# Fitting a minibinder to a phage integrase SAM-like domain

The site on this phage integrase N-terminal SAM-like domain, from Cytophagales, posed a problem of mixed chemistry. Leucine, valine and phenylalanine side chains lay among glutamates, lysines and histidine, so a binder had to cover nonpolar surface while accommodating the polar groups beside it.

Target sequence: MKSVADLRKIMEVKCYSESTIVTYCSFISKIERELDLPVSRLSETDLHSYVYSQIHSKKISGSTQKQLVNAPKLYFSEVEGVETNP

Starting minibinder, 93 residues: SSEELGDLLPFLLRILIHRTMKKIKNEKDEKKREEIIKKARKILKYLLKFFSKKDRKKFKKFIKKLLKETKNAGVKKFLKIMRKEIEEFEKKN

Predicted starting complex, target first:
Amino acid sequence: MKSVADLRKIMEVKCYSESTIVTYCSFISKIERELDLPVSRLSETDLHSYVYSQIHSKKISGSTQKQLVNAPKLYFSEVEGVETNP
Amino acid sequence: SSEELGDLLPFLLRILIHRTMKKIKNEKDEKKREEIIKKARKILKYLLKFFSKKDRKKFKKFIKKLLKETKNAGVKKFLKIMRKEIEEFEKKN
Repeated sequence: MKSVADLRKIMEVKCYSESTIVTYCSFISKIERELDLPVSRLSETDLHSYVYSQIHSKKISGSTQKQLVNAPKLYFSEVEGVETNP
Repeated sequence: SSEELGDLLPFLLRILIHRTMKKIKNEKDEKKREEIIKKARKILKYLLKFFSKKDRKKFKKFIKKLLKETKNAGVKKFLKIMRKEIEEFEKKN
């Protein structure tokens, strides 16, 4: 089963800074805790409704909103192999 | 709505297509493949509610590209069903 630990390993191989690795992995882990699902089992609807609710109901910073989108995108592109470009 | 949600939506469709193509390639039972496609259709119907006309046009082009590149018959069937679903959504909206 693919996991956030696989994201950390890939980011280490690609020489991301430790602070960047911790930031991205922490956002994934936060989503996992709040939805009570591992990231590999999140449906596209789960992810959309979670991010939508966070942006519209919690008054989070633009930086946090960006990371709520970018961290999952990095997981799916790097760990699950989802293509990011047309 | 936020700019960040707009950036996520096109990517969610790519996740859906990627995961569904893998499941179909790994499934030999036609009845089970039909269930995989049924679940993917349900997710697509949800996502389409949030897509702009520009997003839908862009992803129809993406599906067309994948149809040209794909040799697996089950995956071709899935992609044709996704294209039809988008077209049907557009007729109603």

All structures were predicted and all binding effects were judged by a model's score for the interface, with nothing measured experimentally.

In the starting model, the binder's first helix lay along the site, supported by Ile43, Tyr46 and Phe50 from its second helix. Each step made one or more replacements in the binder and was compared with the parent sequence, meaning the best design up to that point.

## 1. Leu16Ile

Leu16Ile was far inferior to the parent sequence by the score. Leu16, in the first helix, had packed against target Glu44 and formed a backbone hydrogen bond to it, whereas the variant could not be placed reliably on the target. Isoleucine is the same size as leucine but branches next to the backbone, so this position may depend on shape as well as hydrophobicity.

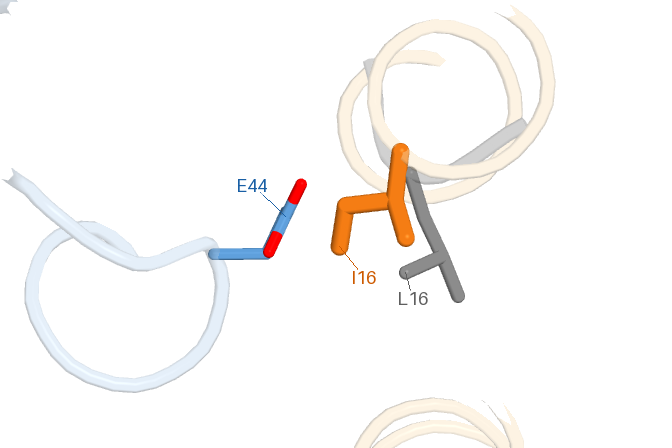
Leu16Ile laid onto the parent's pose beside target Glu44, with the old side chain in gray, the new one in orange and the target in blue. Here and below, any dashes link polar atoms that lie close in one sampled model; the text counts only contacts that most of the models share.

## 2. Glu4Lys + Phe11Ser

Glu4Lys + Phe11Ser was computed to be strongly unfavorable. Glu4 had rested against target Gln65 and Lys66, and Phe11 against target Lys73, Phe76, Val82 and Thr84. The variant had no dependable binding mode. Serine could hardly cover what a phenyl ring had covered, and Lys4 might have been repelled by target Lys66, but the two effects could not be separated.

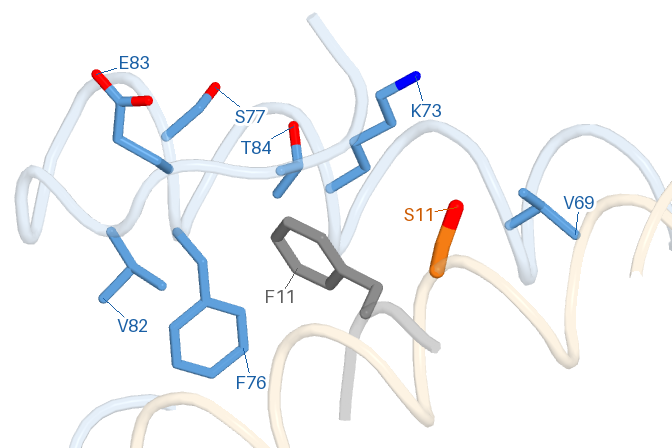
Phe11Ser, with target residues including Lys73, Phe76, Val82 and Thr84.

## 3. Lys22Tyr

The score ranked Lys22Tyr as inferior. Lys22, late in the first helix, had grazed target Glu80, while tyrosine found no lasting partner. Binder Arg19 gained a salt bridge to target Glu44, without rescuing the variant. Removing a positive charge near Glu80 may have mattered, although so faint a contact was thin evidence.

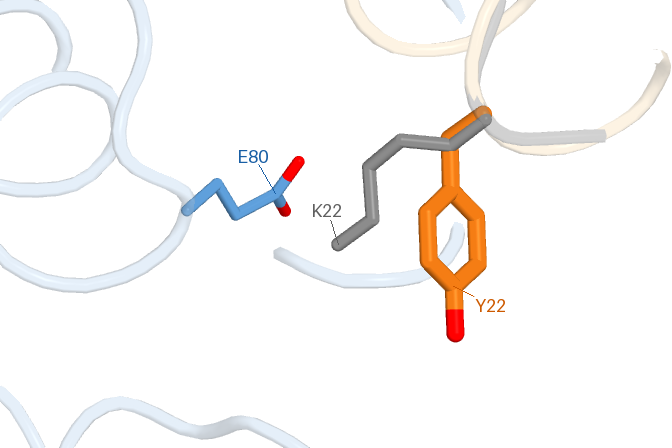
Lys22Tyr near target Glu80.

## 4. Ser2Glu + Ile43Leu

With Ser2Glu + Ile43Leu, the design was markedly inferior by the score. Ser2 had only brushed target Ile55 and Gln65, and Glu2 formed a hydrogen bond to target His56. In the second helix, position 43 shifted its packing from target Glu44 to Thr45. The contacts did not explain so large a loss, but they showed that a new hydrogen bond need not mean a better design.

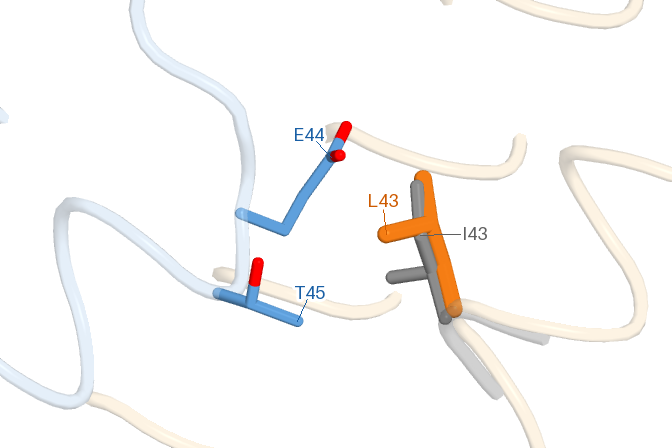
Ile43Leu beside target Glu44 and Thr45.

## 5. Ile15Leu

Ile15Leu was computed to be favorable and became the parent sequence. Ile15, midway along the first helix, had packed against target Glu44, Phe76 and Val82. Leucine kept Glu44 and Phe76 but gave up Val82, and binder Arg19 lost its packing against Phe76 in this model. Since contacts were lost, the gain may instead have come from a more comfortable fit or from leucine's greater preference for helices.

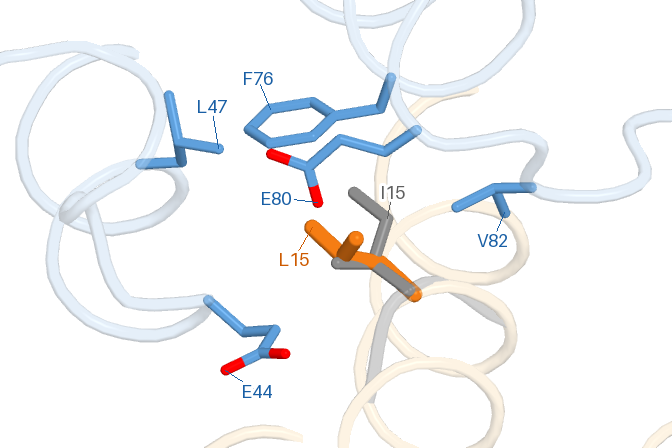
Ile15Leu among target Glu44, Leu47, Phe76, Glu80 and Val82.

## 6. Glu4Ala + Leu8Phe

Glu4Ala + Leu8Phe was superior by the score, and both replacements joined Leu15 in the parent sequence. Leu8 had packed against target Val51 and Val69. Phe8 kept both and also reached target Leu47, Pro72 and Lys73. One helical turn away, Ala4 retained the contact with target Gln65 but not with Lys66.

The broader ring plausibly filled a hydrophobic patch that leucine had only partly covered. Neither replacement was tested alone, however, so the credit belonged to the pair.

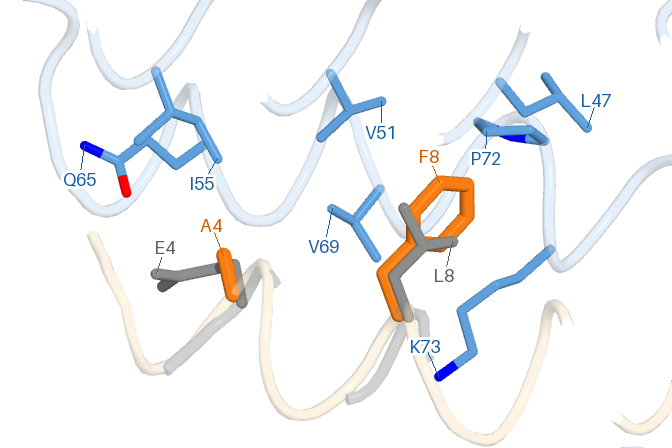
Leu8Phe and Glu4Ala, with target Leu47, Val51, Ile55, Gln65, Val69, Pro72 and Lys73.

## 7. Lys39Arg + Lys49Leu

Lys39Arg + Lys49Leu left the score essentially unchanged and was not adopted. Neither of these second-helix lysines had made a persistent contact with the target. Arg39 just reached target Ser43 and Glu44, Leu49 remained out of contact, and binder Arg14 gained packing against target Asn85. These peripheral changes apparently added little.

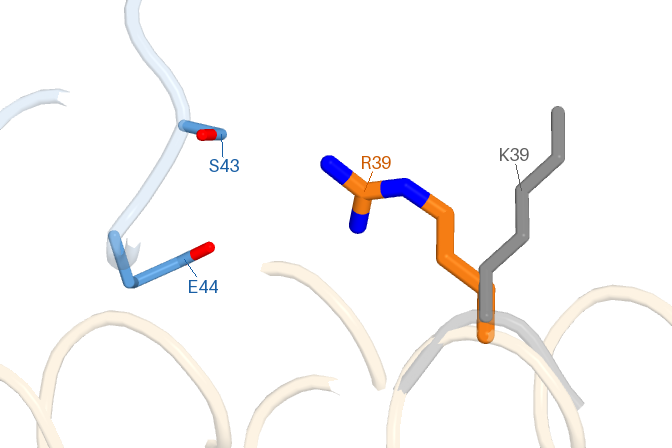
Lys39Arg near target Ser43 and Glu44.

## 8. Lys58Met

Lys58Met was computed to be neutral, so the parent sequence stood. Position 58, in the third helix, had no regular target contact as either residue, which probably explained why losing its charge made little difference.

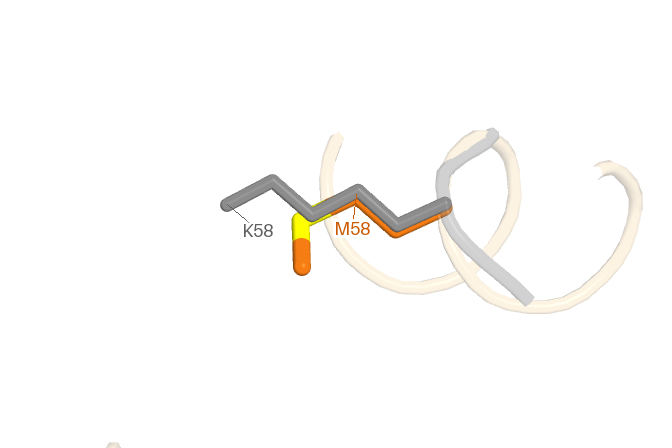
Lys58Met, with no target residue close enough to be drawn.

## 9. Arg14Thr + Arg19Phe

By the score, Arg14Thr + Arg19Phe was far inferior. In the parent sequence, Arg19 had hydrogen-bonded to the backbone of target Ser40 and Leu42, formed salt bridges with Glu44 and Glu80, and packed against Phe76. Phe19 kept only the packing. Arg14 had by then only skimmed the target loop from Val82 to Pro86, whereas Thr14 hydrogen-bonded to the Glu83 backbone and packed against Pro86.

Other contacts shifted too. Binder Phe8 lost target Pro72 and Lys73, Phe11 exchanged target Val82 for Leu47, and Leu15 and Ile43 gained target Val82 and Thr45, respectively. The likeliest cause of the decline was the loss of Arg19's polar network, which a phenyl ring cannot supply, though the pairing left this unproven.

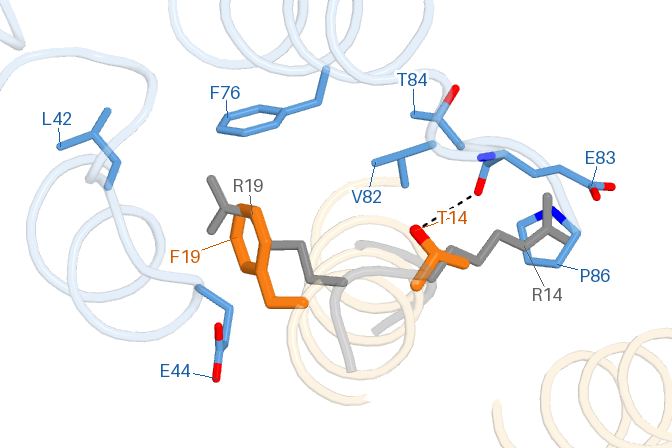
Arg19Phe and Arg14Thr, with target residues including Leu42, Glu44, Phe76, Glu83 and Pro86.

## 10. Lys39Arg + Leu67Ile

Lys39Arg + Leu67Ile scored about level with the parent sequence and was set aside. Arg39 made only a glancing contact with target Ser43, and position 67, in the third helix, engaged the target neither before nor after. The exchange of leucine for isoleucine, so costly at position 16, was tolerated here, away from the interface.

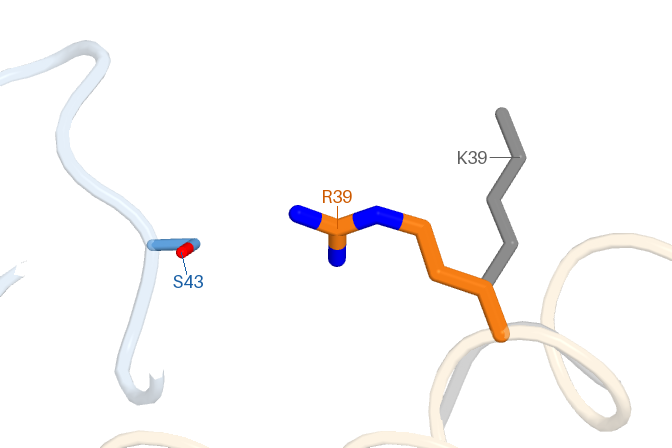
Lys39Arg near target Ser43, in the variant that also carried Leu67Ile.

## 11. Lys39Arg

Alone, Lys39Arg was computed to have no clear effect and was not retained. Arginine again just brushed target Ser43. This suggested that it had not been masking a sizable effect of its partner in step 7 or step 10.

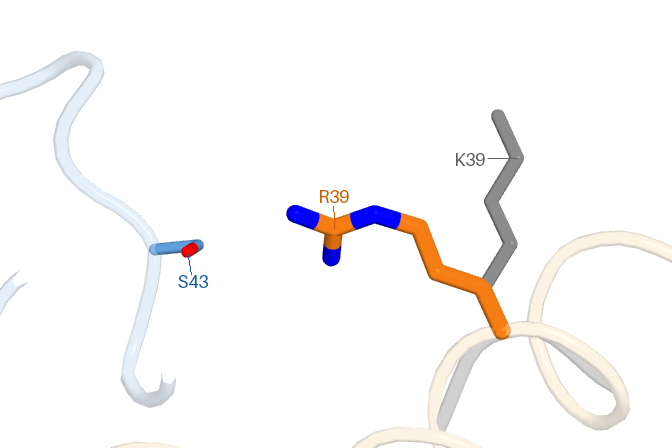
Lys39Arg as a single replacement, beside target Ser43.

## 12. Pro10Thr + Lys23Ala

The score barely distinguished Pro10Thr + Lys23Ala from the parent sequence, which was kept. Neither first-helix position held a steady target contact before or after, although binder Ala4 lost its packing against target Gln65. Removing a proline can stabilize a helix, but no benefit to predicted binding appeared here.

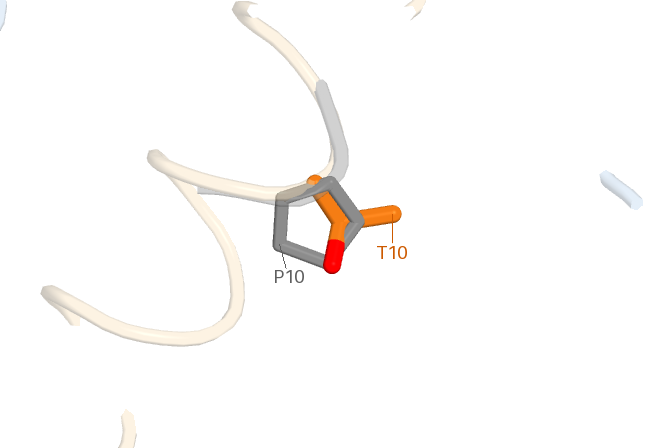
Pro10Thr, with no target residue near enough to be shown.

## 13. Phe11Val + Leu16Trp

Phe11Val + Leu16Trp was computed to be highly unfavorable. Phe11 had packed against target Lys73, Phe76, Val82 and Thr84, and Leu16 against target Glu44, but the variant yielded no trustworthy pose. Valine may have left a gap, and tryptophan may have been too bulky. Either reading agreed with steps 1 and 2, although this pair could not show which replacement did more harm.

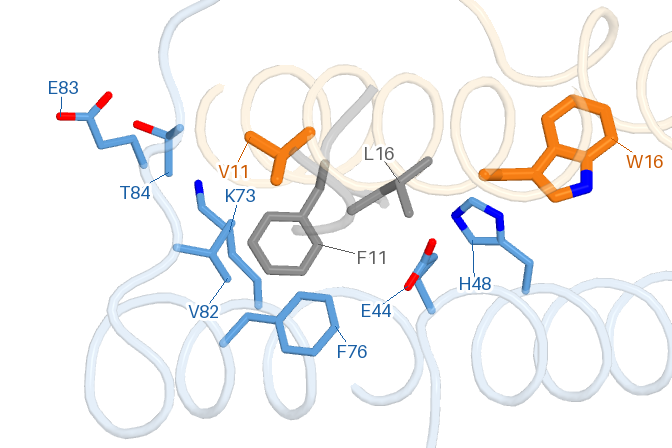
Phe11Val and Leu16Trp, with target residues including Glu44, His48, Lys73, Phe76 and Val82.

## 14. Ala4Gly + Asp7Phe

Ala4Gly + Asp7Phe proved inferior by the score. Ala4 had packed against target Gln65, while Gly4 merely grazed target Val69. Phe7 touched target Lys73 as lightly as Asp7 had, and binder Leu9 gained packing against target His48. Glycine may have loosened the start of the helix, and the new ring gave up a negative charge near Lys73 without finding a surface to cover.

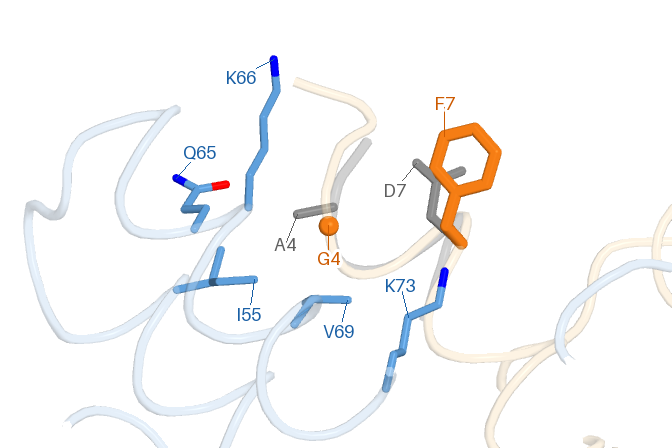
Ala4Gly and Asp7Phe, with target Ile55, Gln65, Lys66, Val69 and Lys73.

## 15. Lys23Ala + Ile81Val

Lys23Ala + Ile81Val made no appreciable difference to the score and was not carried forward. Neither position 23 nor position 81, in the fourth helix, engaged the target before or after. Binder Arg14 gained a hydrogen bond and packing with target Asn85, but to no evident advantage.

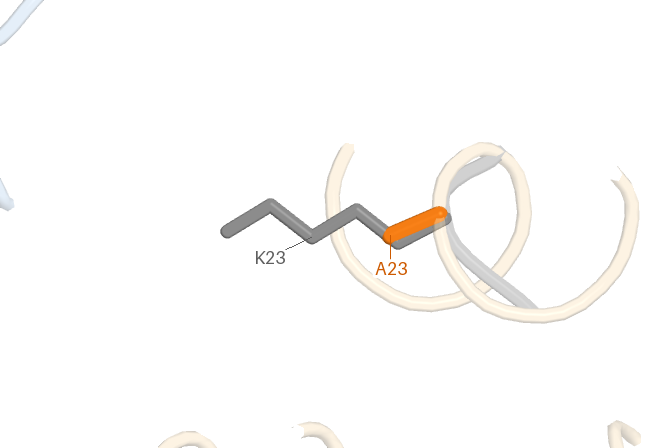
Lys23Ala, with no target residue within drawing range.

## 16. Ser2Asn

Ser2Asn was on a par with the parent sequence by the score and was not adopted. Ser2 had no stable contact in the parent, whereas Asn2 packed against target Ile55 and hydrogen-bonded to Gln65. Contacts at an exposed helix tip may gain little, because the end can fray and water competes for hydrogen bonds.

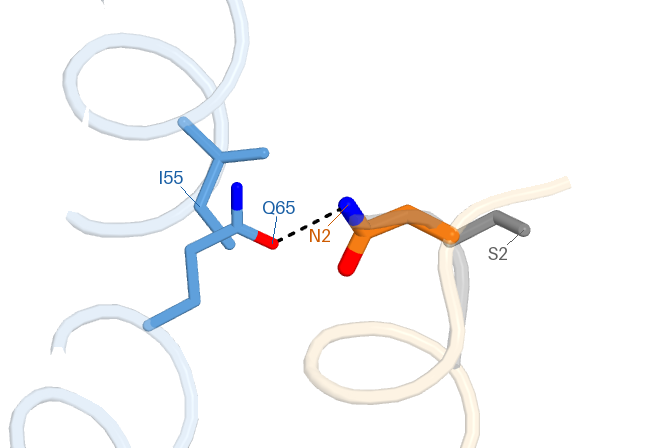
Ser2Asn beside target Ile55 and Gln65.

## The resulting design

The best design was the one from step 6, carrying Glu4Ala + Leu8Phe + Ile15Leu. It was superior to the start by the score, and its interface was predicted with confidence.

Final sequence: SSEALGDFLPFLLRLLIHRTMKKIKNEKDEKKREEIIKKARKILKYLLKFFSKKDRKKFKKFIKKLLKETKNAGVKKFLKIMRKEIEEFEKKN

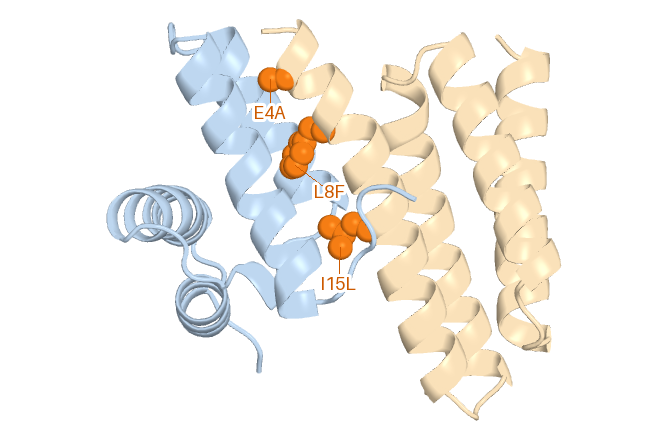
The whole final complex, with the target in pale blue, the binder in pale orange and the side chains that differed from the start as orange spheres.

## What this target wants from a binder

The predictions favored a helix with a closely fitted hydrophobic face. Binder Phe8, introduced together with a small alanine at position 4, covered target Leu47, Val51, Val69, Pro72 and Lys73. Phe11 supplied a second ring against target Phe76 and Val82. At positions 15 and 16, beside target Glu44, leucine was preferred to isoleucine.

At the polar end of the site, the models favored keeping Arg19, whose positive charge and hydrogen-bond donors suited target Glu44, Glu80 and the nearby backbone. Lysine was also preferred to tyrosine at position 22, despite lying near target Lys2 in the final model.

Other contacts were never varied, so their ideal side chains remained unknown. Binder Leu5 lay against target Tyr52 and Ile55, and His18 bonded to the target Glu80 backbone. Binder Leu12, Tyr46, Leu47 and Phe50 surrounded target His48.

The predictions argued against reshaping Leu16 and, on the weaker evidence of paired replacements, against shrinking Phe11, removing Arg19's charge, or combining Gly4 with Phe7 or Glu2 with Leu43. Replacements away from the interface and extra contacts at its rim brought no computed gain.